# Designing a nanobody against the molybdopterin synthase sulfur carrier subunit

The target is the molybdopterin synthase sulfur carrier subunit from Arabidopsis.

Target sequence: MDKEVTKIESDDTSSVEIKVLLFARARELTGVPDLTLKMPSGSTTQKCLDELVLKFPSLEEVRSCVVLALNEEYTTDSAIVQHRDELAIIPPISGG

Starting nanobody, numbered sequentially along the chain: QVQLVESGGGLAKPGGSLRLSCVATGTFLNIVRMGWYRQAPGKDRELVAEILSDGSTYYADSVKGRFTISRDDAKNAVYLQMSDLKSEDTAVYYCNIEDSPDYGVIINPIDYWGQGTRVTVSS

The two are predicted to dock like this:
């Protein structure tokens, strides 16, 4: 009767919710202009993008060429997102 | 049908305390967050405090250290303990619950709002 107890994630005590703004091809590929993304506290913009591609595989098309902005300032893939931040996903203008 | 009923507002003196309550009736998909907003006359509604489904809490800078949000999931209730009240806390306080069929990626949230409870802080 004493089965091994599978350890569940230890302490998931903190998360953040951010608003993701989707522009141009990213908006077309997802079908929405924005969404809210729940992430563990301490998540980077790269992890946010990884999660978005997981949920919307079509975003793989533009993943490597998008520019990111956090709260209207261009940022890198290593910036830490905070609760209620706005992360903009900005692909380049396509040739057609 | 979902209904949110706030209570606990009223008149307080500076330095005083009030406890706001919000009790929800109805069926929810996944409550992603619960919170309190306030609106003073002639001003935009502003976030005061919110509590996420995992218990994480966030506060406006103007209320940190004075207000405490909590929830009781058995009652679908959210509370705001207000201490050290100031005249600038005078406003109508609104309860908000965000519900969603989605988890993690929220595209079509449903926001429910109460009718508000008035808090007046004056000497």
């Amino acid at each position: 009767m004493d089965k091994e107890v599978t350890k569940i994630e230890s302490d998931d005590t903190s998360s953040v919710e951010i608003k993701v703004l989707l522009f141009a091809r990213a908006r077309e590929l997802t079908g929405v202009p924005d969404l809210t993304l729940k992430m563990p506290s301490g998540s980077t913009t790269q992890k946010c993008l990884d999660e978005l591609v997981l949920k919307f595989p079509s975003l793989e098309e533009v993943r490597s060429c998008v520019v990111l902005a956090l709260n209207e300032e261009y940022t890198t893939d290593s910036a830490i997102v905070q609760h209620r931040d706005e992360l903009a996903i900005i692909p380049p203008i396509s040739g057609g | 049908q979902v209904q949110l009923v706030e209570s606990g507002g009223g008149l307080a003196k500076p330095g005083g305390s009030l406890r706001l309550s919000c009790v929800a009736t109805g069926t929810f998909l996944n409550i992603v967050r619960m919170g309190w907003y306030r609106q003073a006359p002639g001003k935009d509604r502003e976030l005061v405090a919110e509590i996420l489904s995992d218990g994480s809490t966030y506060y406006a800078d103007s209320v940190k250290g004075r207000f405490t949000i909590s929830r009781d999931d058995a009652k679908n209730a959210v509370y705001l303990q207000m201490s050290d009240l100031k005249s600038e806390d005078t406003a109508v306080y609104y309860c908000n619950i965000e519900d969603s069929p989605d988890y993690g990626v929220i595209i079509n949230p449903i926001d429910y709002w109460g009718q508000g409870t008035r808090v007046t802080v004056s000497s």

All the structures and binding outcomes described here come from computational prediction, and none has been measured.

## Round 1: G104L and I107N

Two replacements are made in CDR3 of the nanobody. G104 forms a backbone-to-backbone hydrogen bond with target K38, and I107 rests against target F56.

The pair is predicted to be damaging, and the starting design remains the parent sequence. The variant cannot be placed reliably on the target. Putting a polar amide where a hydrocarbon meets an aromatic ring is a plausible cause, but its effect cannot be separated from that of the leucine.

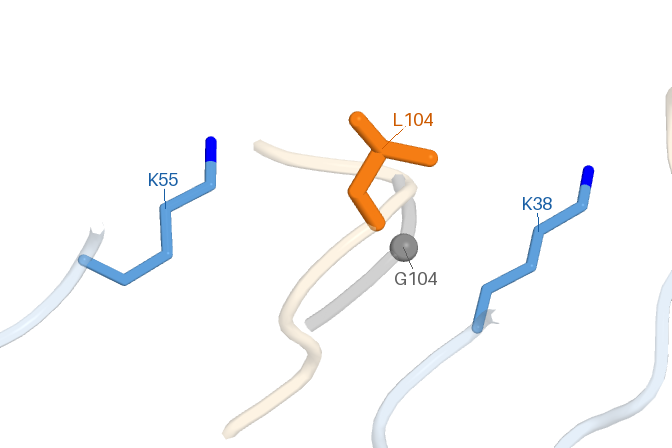
G104L near target K38 and K55, with the old side chain in gray, the new one in orange and target residues in blue. These views use one predicted model apiece and draw its polar contacts as dashes; the text counts only contacts that most of the models share.

## Round 2: D54S

In the nanobody's CDR2, D54 makes a hydrogen bond to target S15. D54S shortens the side chain and removes its charge.

This replacement is predicted to be damaging and is dropped. No dependable binding arrangement emerges. Serine can also form hydrogen bonds, so the result suggests that the reach or charge of the carboxylate matters here.

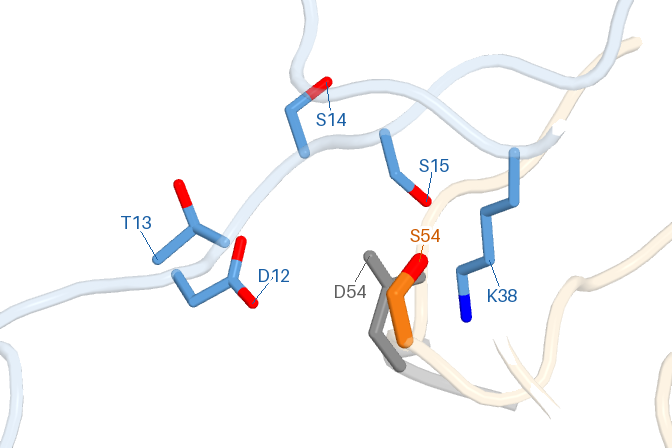
D54S laid onto the parent's pose, with target S14, S15 and K38.

## Round 3: Y58W and Y103H

Nanobody Y58, in CDR2, hydrogen-bonds to the backbone of target S15 and lies against target H83. Y103, in CDR3, only grazes target K38. They become tryptophan and histidine, respectively.

Together the replacements are predicted to be damaging, and neither is kept. W58 preserves the tyrosine's contacts and also reaches target V16, while H103 stays at the fringe of K38. These contacts do not explain the decline.

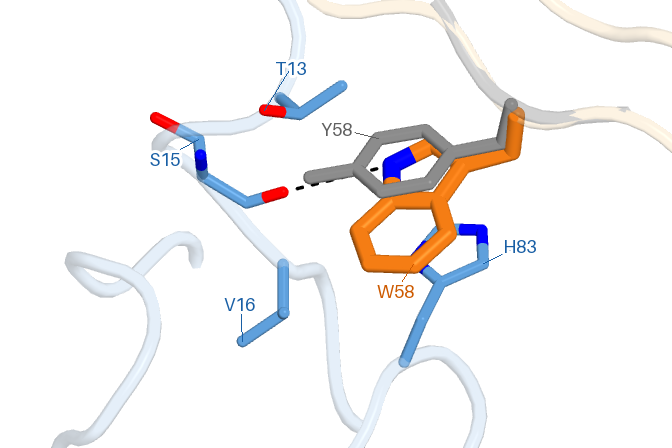
Y58W with target S15, V16 and H83, the old binder laid onto the new pose.

## Round 4: S56Q and I106P

S56, in CDR2, hydrogen-bonds to the backbone of target S15. I106, in CDR3, touches target T36 and forms a backbone-to-backbone hydrogen bond with it. S56Q and I106P are introduced together.

The combination is predicted to be severely damaging, so the parent sequence stands. The position of the variant on the target is uncertain. Proline has no amide hydrogen and restricts the backbone, which could spoil the pairing with the target strand at T36. Glutamine may also be too long to reproduce the serine's bond.

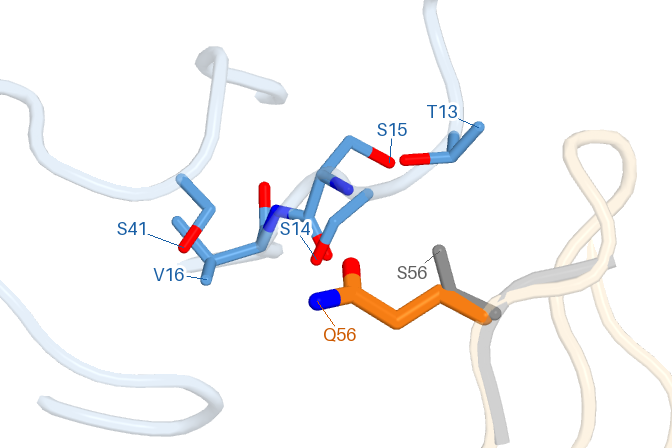
S56Q laid onto the parent's pose, near target S14, S15 and V16.

## Round 5: V105S

The nanobody's V105 sits in CDR3, against target L35 and K55. V105S exchanges its branched hydrocarbon for a small hydroxyl-bearing side chain.

On its own, this replacement is predicted to be severely damaging, and it is discarded. No reliable complex is obtained. Leucine and the aliphatic stem of lysine offer a greasy surface, and serine probably covers too little of it to pay for burying a polar group.

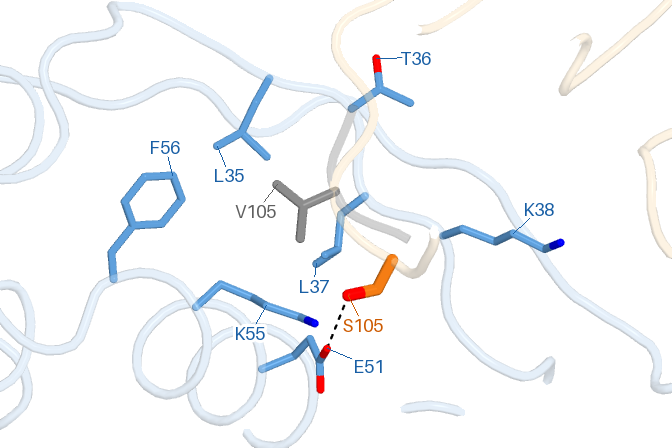
V105S among target L35, K55 and F56.

## Round 6: L52Y

L52, in the nanobody's CDR2, contacts target E17 and H83. L52Y introduces a larger, aromatic side chain.

Tyrosine here is predicted to be severely damaging, and leucine stays. The variant finds no convincing placement. A reasonable inference is that the space beside E17 and H83 accommodates leucine better than a long, rigid ring.

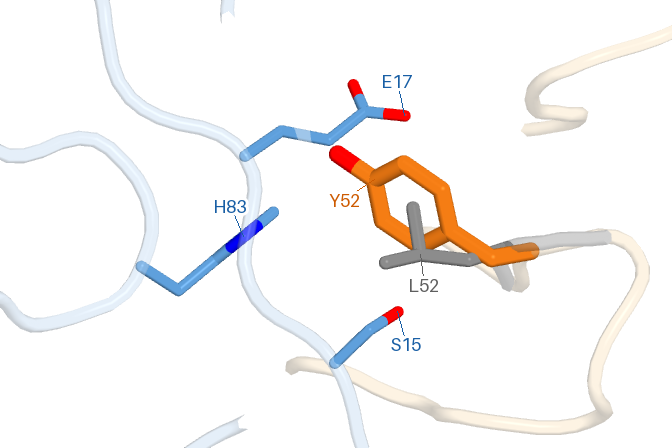
L52Y laid onto the parent's pose, with target S15, E17 and H83.

## Round 7: Y58F

Y58F removes the hydroxyl from nanobody Y58, which hydrogen-bonds to the backbone of target S15 while its ring meets target H83.

The replacement is predicted to be advantageous, and the variant becomes the parent sequence. F58 gives up the hydrogen bond, keeps H83 and gains contact with target I8, T13 and V16. Elsewhere, nanobody D54 forms a salt bridge with target K38, and nanobody V105 reaches target F56. Without a hydroxyl to satisfy, the ring is probably freer to settle against nonpolar surface. A hydrogen bond need not be an asset, since its partners must first give up their bonds to water.

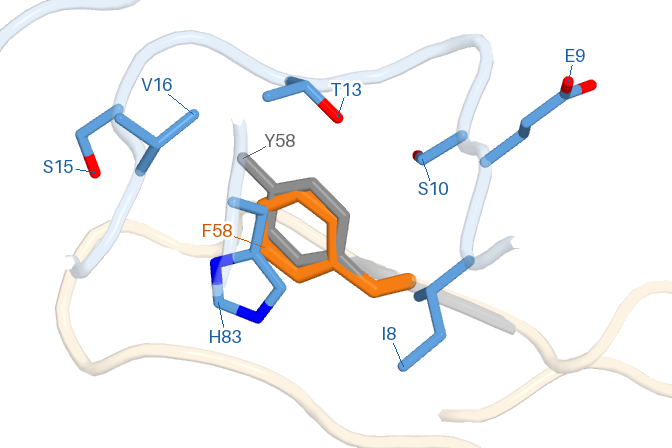
Y58F with target I8, T13, S15, V16 and H83, the old binder laid onto the new pose.

## Round 8: S53D, Y103P and G104Y

These three nanobody positions all lie near target K38. S53, in CDR2, hydrogen-bonds to it, Y103 brushes it, and G104 pairs with its backbone.

The set is predicted to be advantageous, and all three replacements enter the parent sequence. D53 makes a salt bridge with K38, while the bridge from nanobody D54 disappears. Y104 keeps the backbone bond and adds side-chain contact with the lysine, and P103 remains peripheral. Nanobody L52 also gains contact with target V16. An acid for the lysine's charge and a ring for its stem make chemical sense, although no single replacement can be credited.

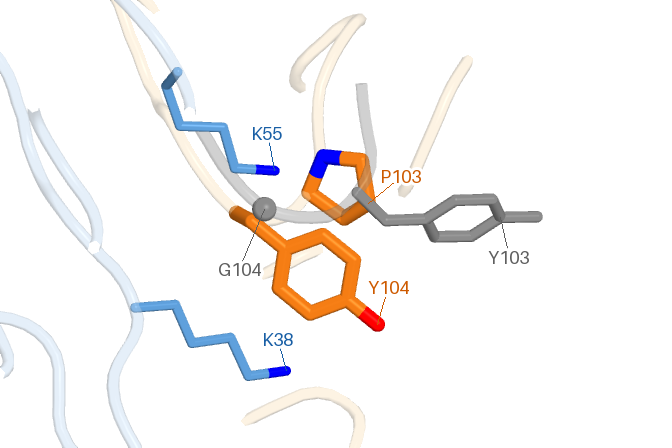
G104Y and Y103P near target K38 and K55.

## Round 9: L52M, T57Q and F58Y

In the parent's CDR2, L52 contacts target V16 and E17, T57 has no consistent partner, and F58 contacts target V16 and H83. They are replaced by methionine, glutamine and tyrosine, respectively.

This trio is predicted to be severely damaging and is not retained. M52 touches target E17, K38 and H83, while Q57 remains disengaged. Y58 recovers the bond to the target S15 backbone and keeps H83. Neither 52 nor 58 now rests on V16, and that loss of hydrophobic contact may account for the result.

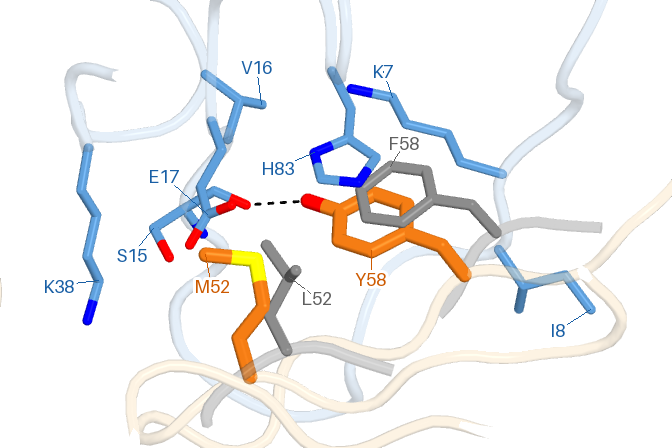
L52M and F58Y with target S15, V16, E17, K38 and H83.

## Round 10: L52I and D53E

L52I moves the branch point of the nanobody side chain that touches target V16 and E17. D53E lengthens the acid that pairs with target K38.

Although conservative, the replacements are predicted to be damaging, and the parent sequence is unchanged. The nanobody shifts on the target. I52 meets S15 and E17 but leaves V16. E53 keeps the salt bridge, nanobody D54 also pairs with K38, and nanobody E98 no longer lies close to the like-charged E17. The electrostatics look no worse, which suggests that the fault lies in shape.

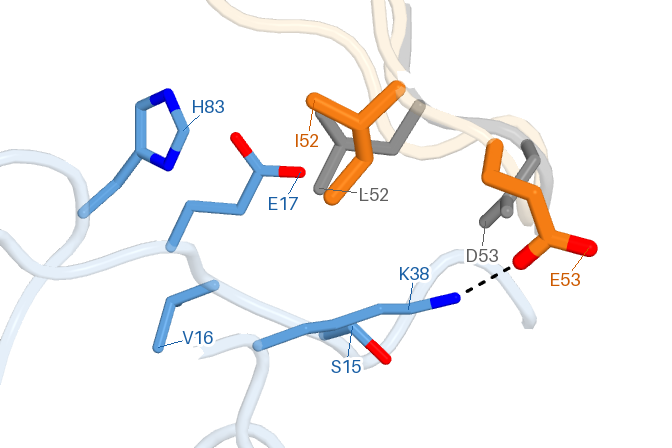
L52I and D53E with target S15, V16, E17 and K38.

## Round 11: Y104R

Nanobody Y104 lies along target K38 and hydrogen-bonds to it backbone to backbone. Y104R substitutes a flexible, positively charged side chain.

Arginine is predicted to be tolerated, with essentially no change, and the parent sequence keeps its tyrosine. R104 preserves the backbone bond and trades the side-chain contact with K38 for a salt bridge to target E51. The position seems to accept different side chains that leave the backbone pairing intact.

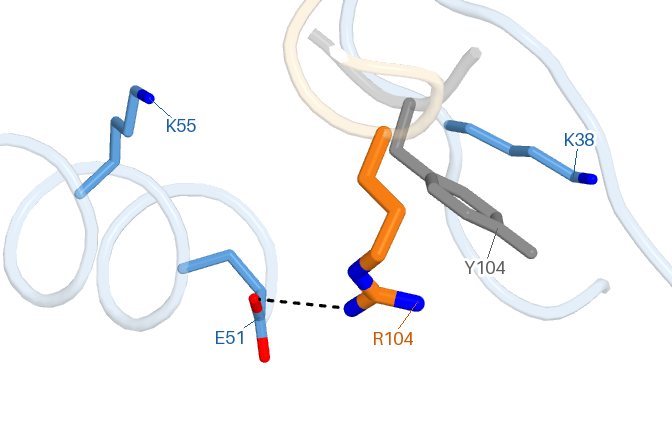
Y104R with target K38, E51 and K55.

## Round 12: E50N, E98Y and V105P

Nanobody E50, in CDR2, forms a hydrogen bond with target H83 and a salt bridge with target R84. E98, in CDR3, sits near the similarly charged target E17, and V105 contacts target L35, K55 and F56. They become asparagine, tyrosine and proline, respectively.

The three together are predicted to be severely damaging and are set aside. The binding arrangement becomes too uncertain to read. Any relief of repulsion at E17 may be outweighed by removing the charge that faces R84, or by constraining CDR3 between its backbone bonds to the target.

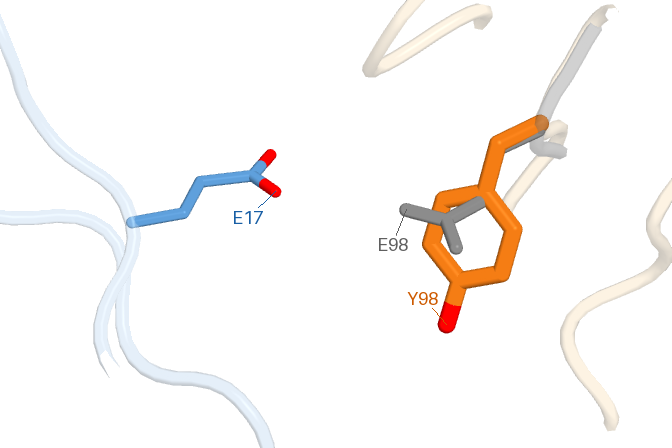
E98Y laid onto the parent's pose, beside target E17.

## Round 13: L52F, S56N and I106K

In the parent sequence, L52 touches target V16 and E17, S56 bonds to the target S15 backbone, and I106 both touches and pairs with target T36. Phenylalanine, asparagine and lysine take their respective places.

The combination is predicted to be severely damaging, and none of it is carried forward, even though polar contacts multiply. N56 bonds to target T13 and S15 and touches S14, and nanobody D54 bridges to target K38. K106 keeps the T36 contacts and forms a salt bridge with E17, but nanobody R33 loses its own bridge to that residue. F52 meets target E17 and H83 without reaching V16. As in round 6, a ring at 52 may fit poorly, though the other replacements could share the blame.

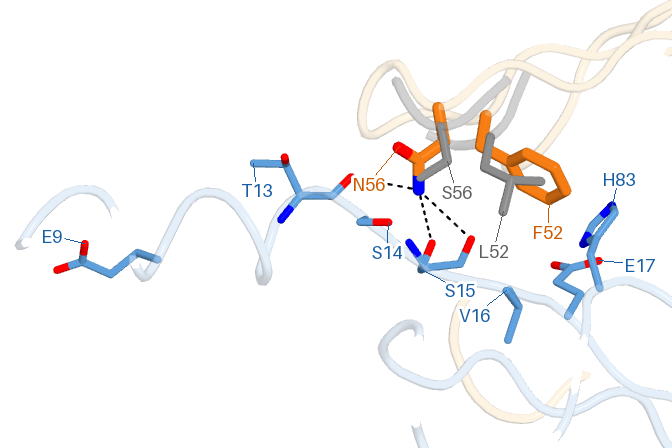
S56N and L52F with target T13, S14, S15, V16, E17 and H83.

## Round 14: L29D and I110K

L29, in CDR1, and I110, in CDR3, make no lasting contact with the target. L29D and I110K turn both hydrophobic nanobody residues into charged ones.

This pair is predicted to be advantageous and joins the parent sequence. Neither new side chain engages the target, although nanobody E98 is no longer close to target E17. That separation also occurs in round 10 without a net benefit, so the contacts offer little explanation. An indirect effect on loop conformation is possible.

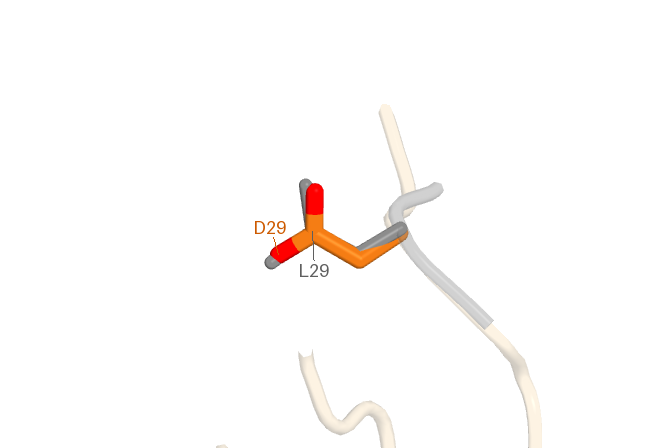
L29D, with no target residue close enough to be drawn.

## Round 15: E50Q

E50Q keeps the size of nanobody E50 but neutralizes it. The glutamate hydrogen-bonds to target H83 and forms a salt bridge with target R84.

The small change is predicted to be severely damaging, and glutamate is retained. Q50 still bonds to H83, but the salt bridge is gone. R84 also loses its hydrogen bond with nanobody framework residue Y37 and no longer lies near nanobody R33, while nanobody E98 is again close to target E17. The negative charge probably holds R84 in place for the surrounding interactions.

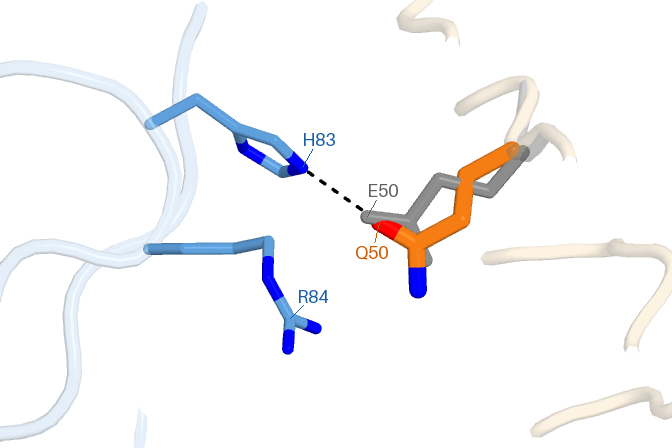
E50Q with target H83 and R84, the old binder laid onto the new pose.

## Round 16: L52V, D53G and F58L

Three CDR2 side chains are made smaller. L52 contacts target V16, E17 and H83, D53 pairs with target K38, and F58 lies against V16 and H83.

Trimming all three is predicted to be severely damaging, and the parent sequence stays. No trustworthy complex results. Less hydrophobic coverage and the removal of an acid are both likely contributors, but their shares are unknown.

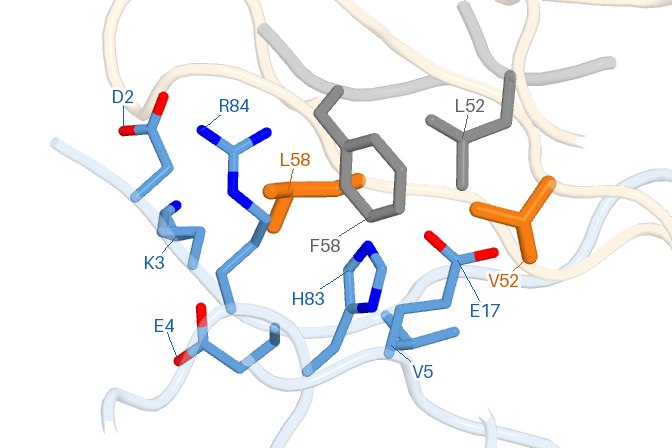
F58L and L52V with target E17, H83 and R84.

## Round 17: R33Q, D54Y and F58Y

Nanobody R33, in CDR1, forms a salt bridge with target E17 while lying near the positive target R84. D54 bonds to target S15, and F58 contacts target V16 and H83. R33 becomes glutamine, and the other two become tyrosine.

These replacements are predicted to be severely damaging and are rejected. Q33 only skims E17, and Y54 gives up S15 for a glancing contact with target K38. Y58 again exchanges V16 for the S15 backbone bond. The changes at 54 and 58 echo rounds 2 and 7, so the cost of losing R33 cannot be judged separately.

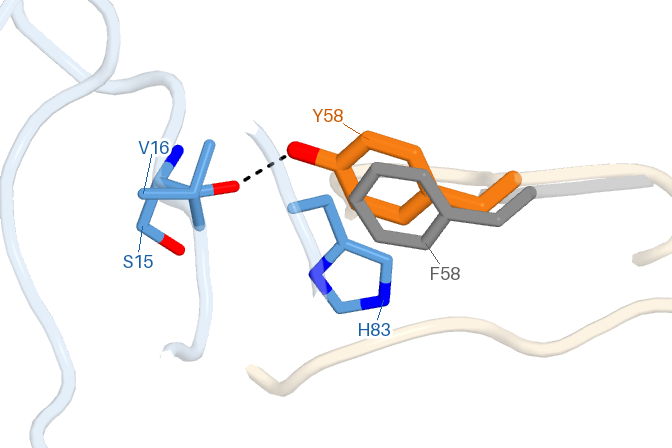
F58Y with target S15, V16 and H83.

## Round 18: S56G

S56G removes the side chain of nanobody S56, the residue that hydrogen-bonds to the target S15 backbone.

Glycine is predicted to be damaging, and serine is kept. G56 has only faint contact with target S14, which nanobody D54 now touches as well. The lost hydrogen bond is the likely cost, perhaps together with greater loop flexibility.

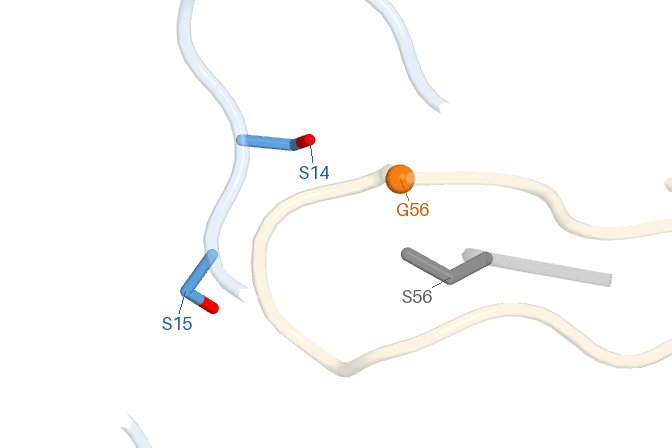
S56G beside target S14 and S15.

## The final design

The best design is the parent sequence established in round 14. It carries L29D, S53D, Y58F, Y103P, G104Y and I110K, which together are predicted to be strongly advantageous relative to the start, and its interface is modelled with confidence.

Final sequence: QVQLVESGGGLAKPGGSLRLSCVATGTFDNIVRMGWYRQAPGKDRELVAEILDDGSTFYADSVKGRFTISRDDAKNAVYLQMSDLKSEDTAVYYCNIEDSPDPYVIINPKDYWGQGTRVTVSS

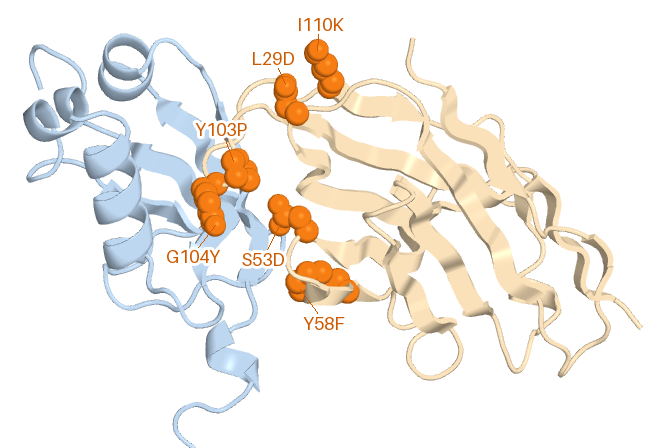
The whole final complex, with the target in pale blue, the nanobody in pale orange and side chains that differ from the start as orange spheres.

## What this target wants from a binder

Around target H83 and R84, the predictions favor a negative charge at nanobody position 50, supported by framework Y37 and L47. On the neighboring surface at target V16, E17 and H83, they favor leucine at 52 and phenylalanine at 58. Every variant that replaces L52 fares worse, although only tyrosine is tested alone. D54 and S56 supply short polar side chains for target S15.

The favored design also matches charges, with nanobody R33 facing target E17, D53 facing target K38 and D102 facing target K55, though these bridges are not individually tested. Its CDR3 pairs with the target backbone at K38 and T36 through positions 104 and 106, and covers target L35 with hydrophobic V105 and I107. Position 104 accepts either tyrosine or arginine.

The predictions argue against neutralizing E50, shortening D54 or S56, making position 105 polar, or restoring the hydroxyl at 58. With less certainty, they also disfavor proline at 105 or 106 and aromatic rings at 52 in general. Extra hydrogen bonds and salt bridges are not expected to help when they come at the expense of the close fit against V16 and H83.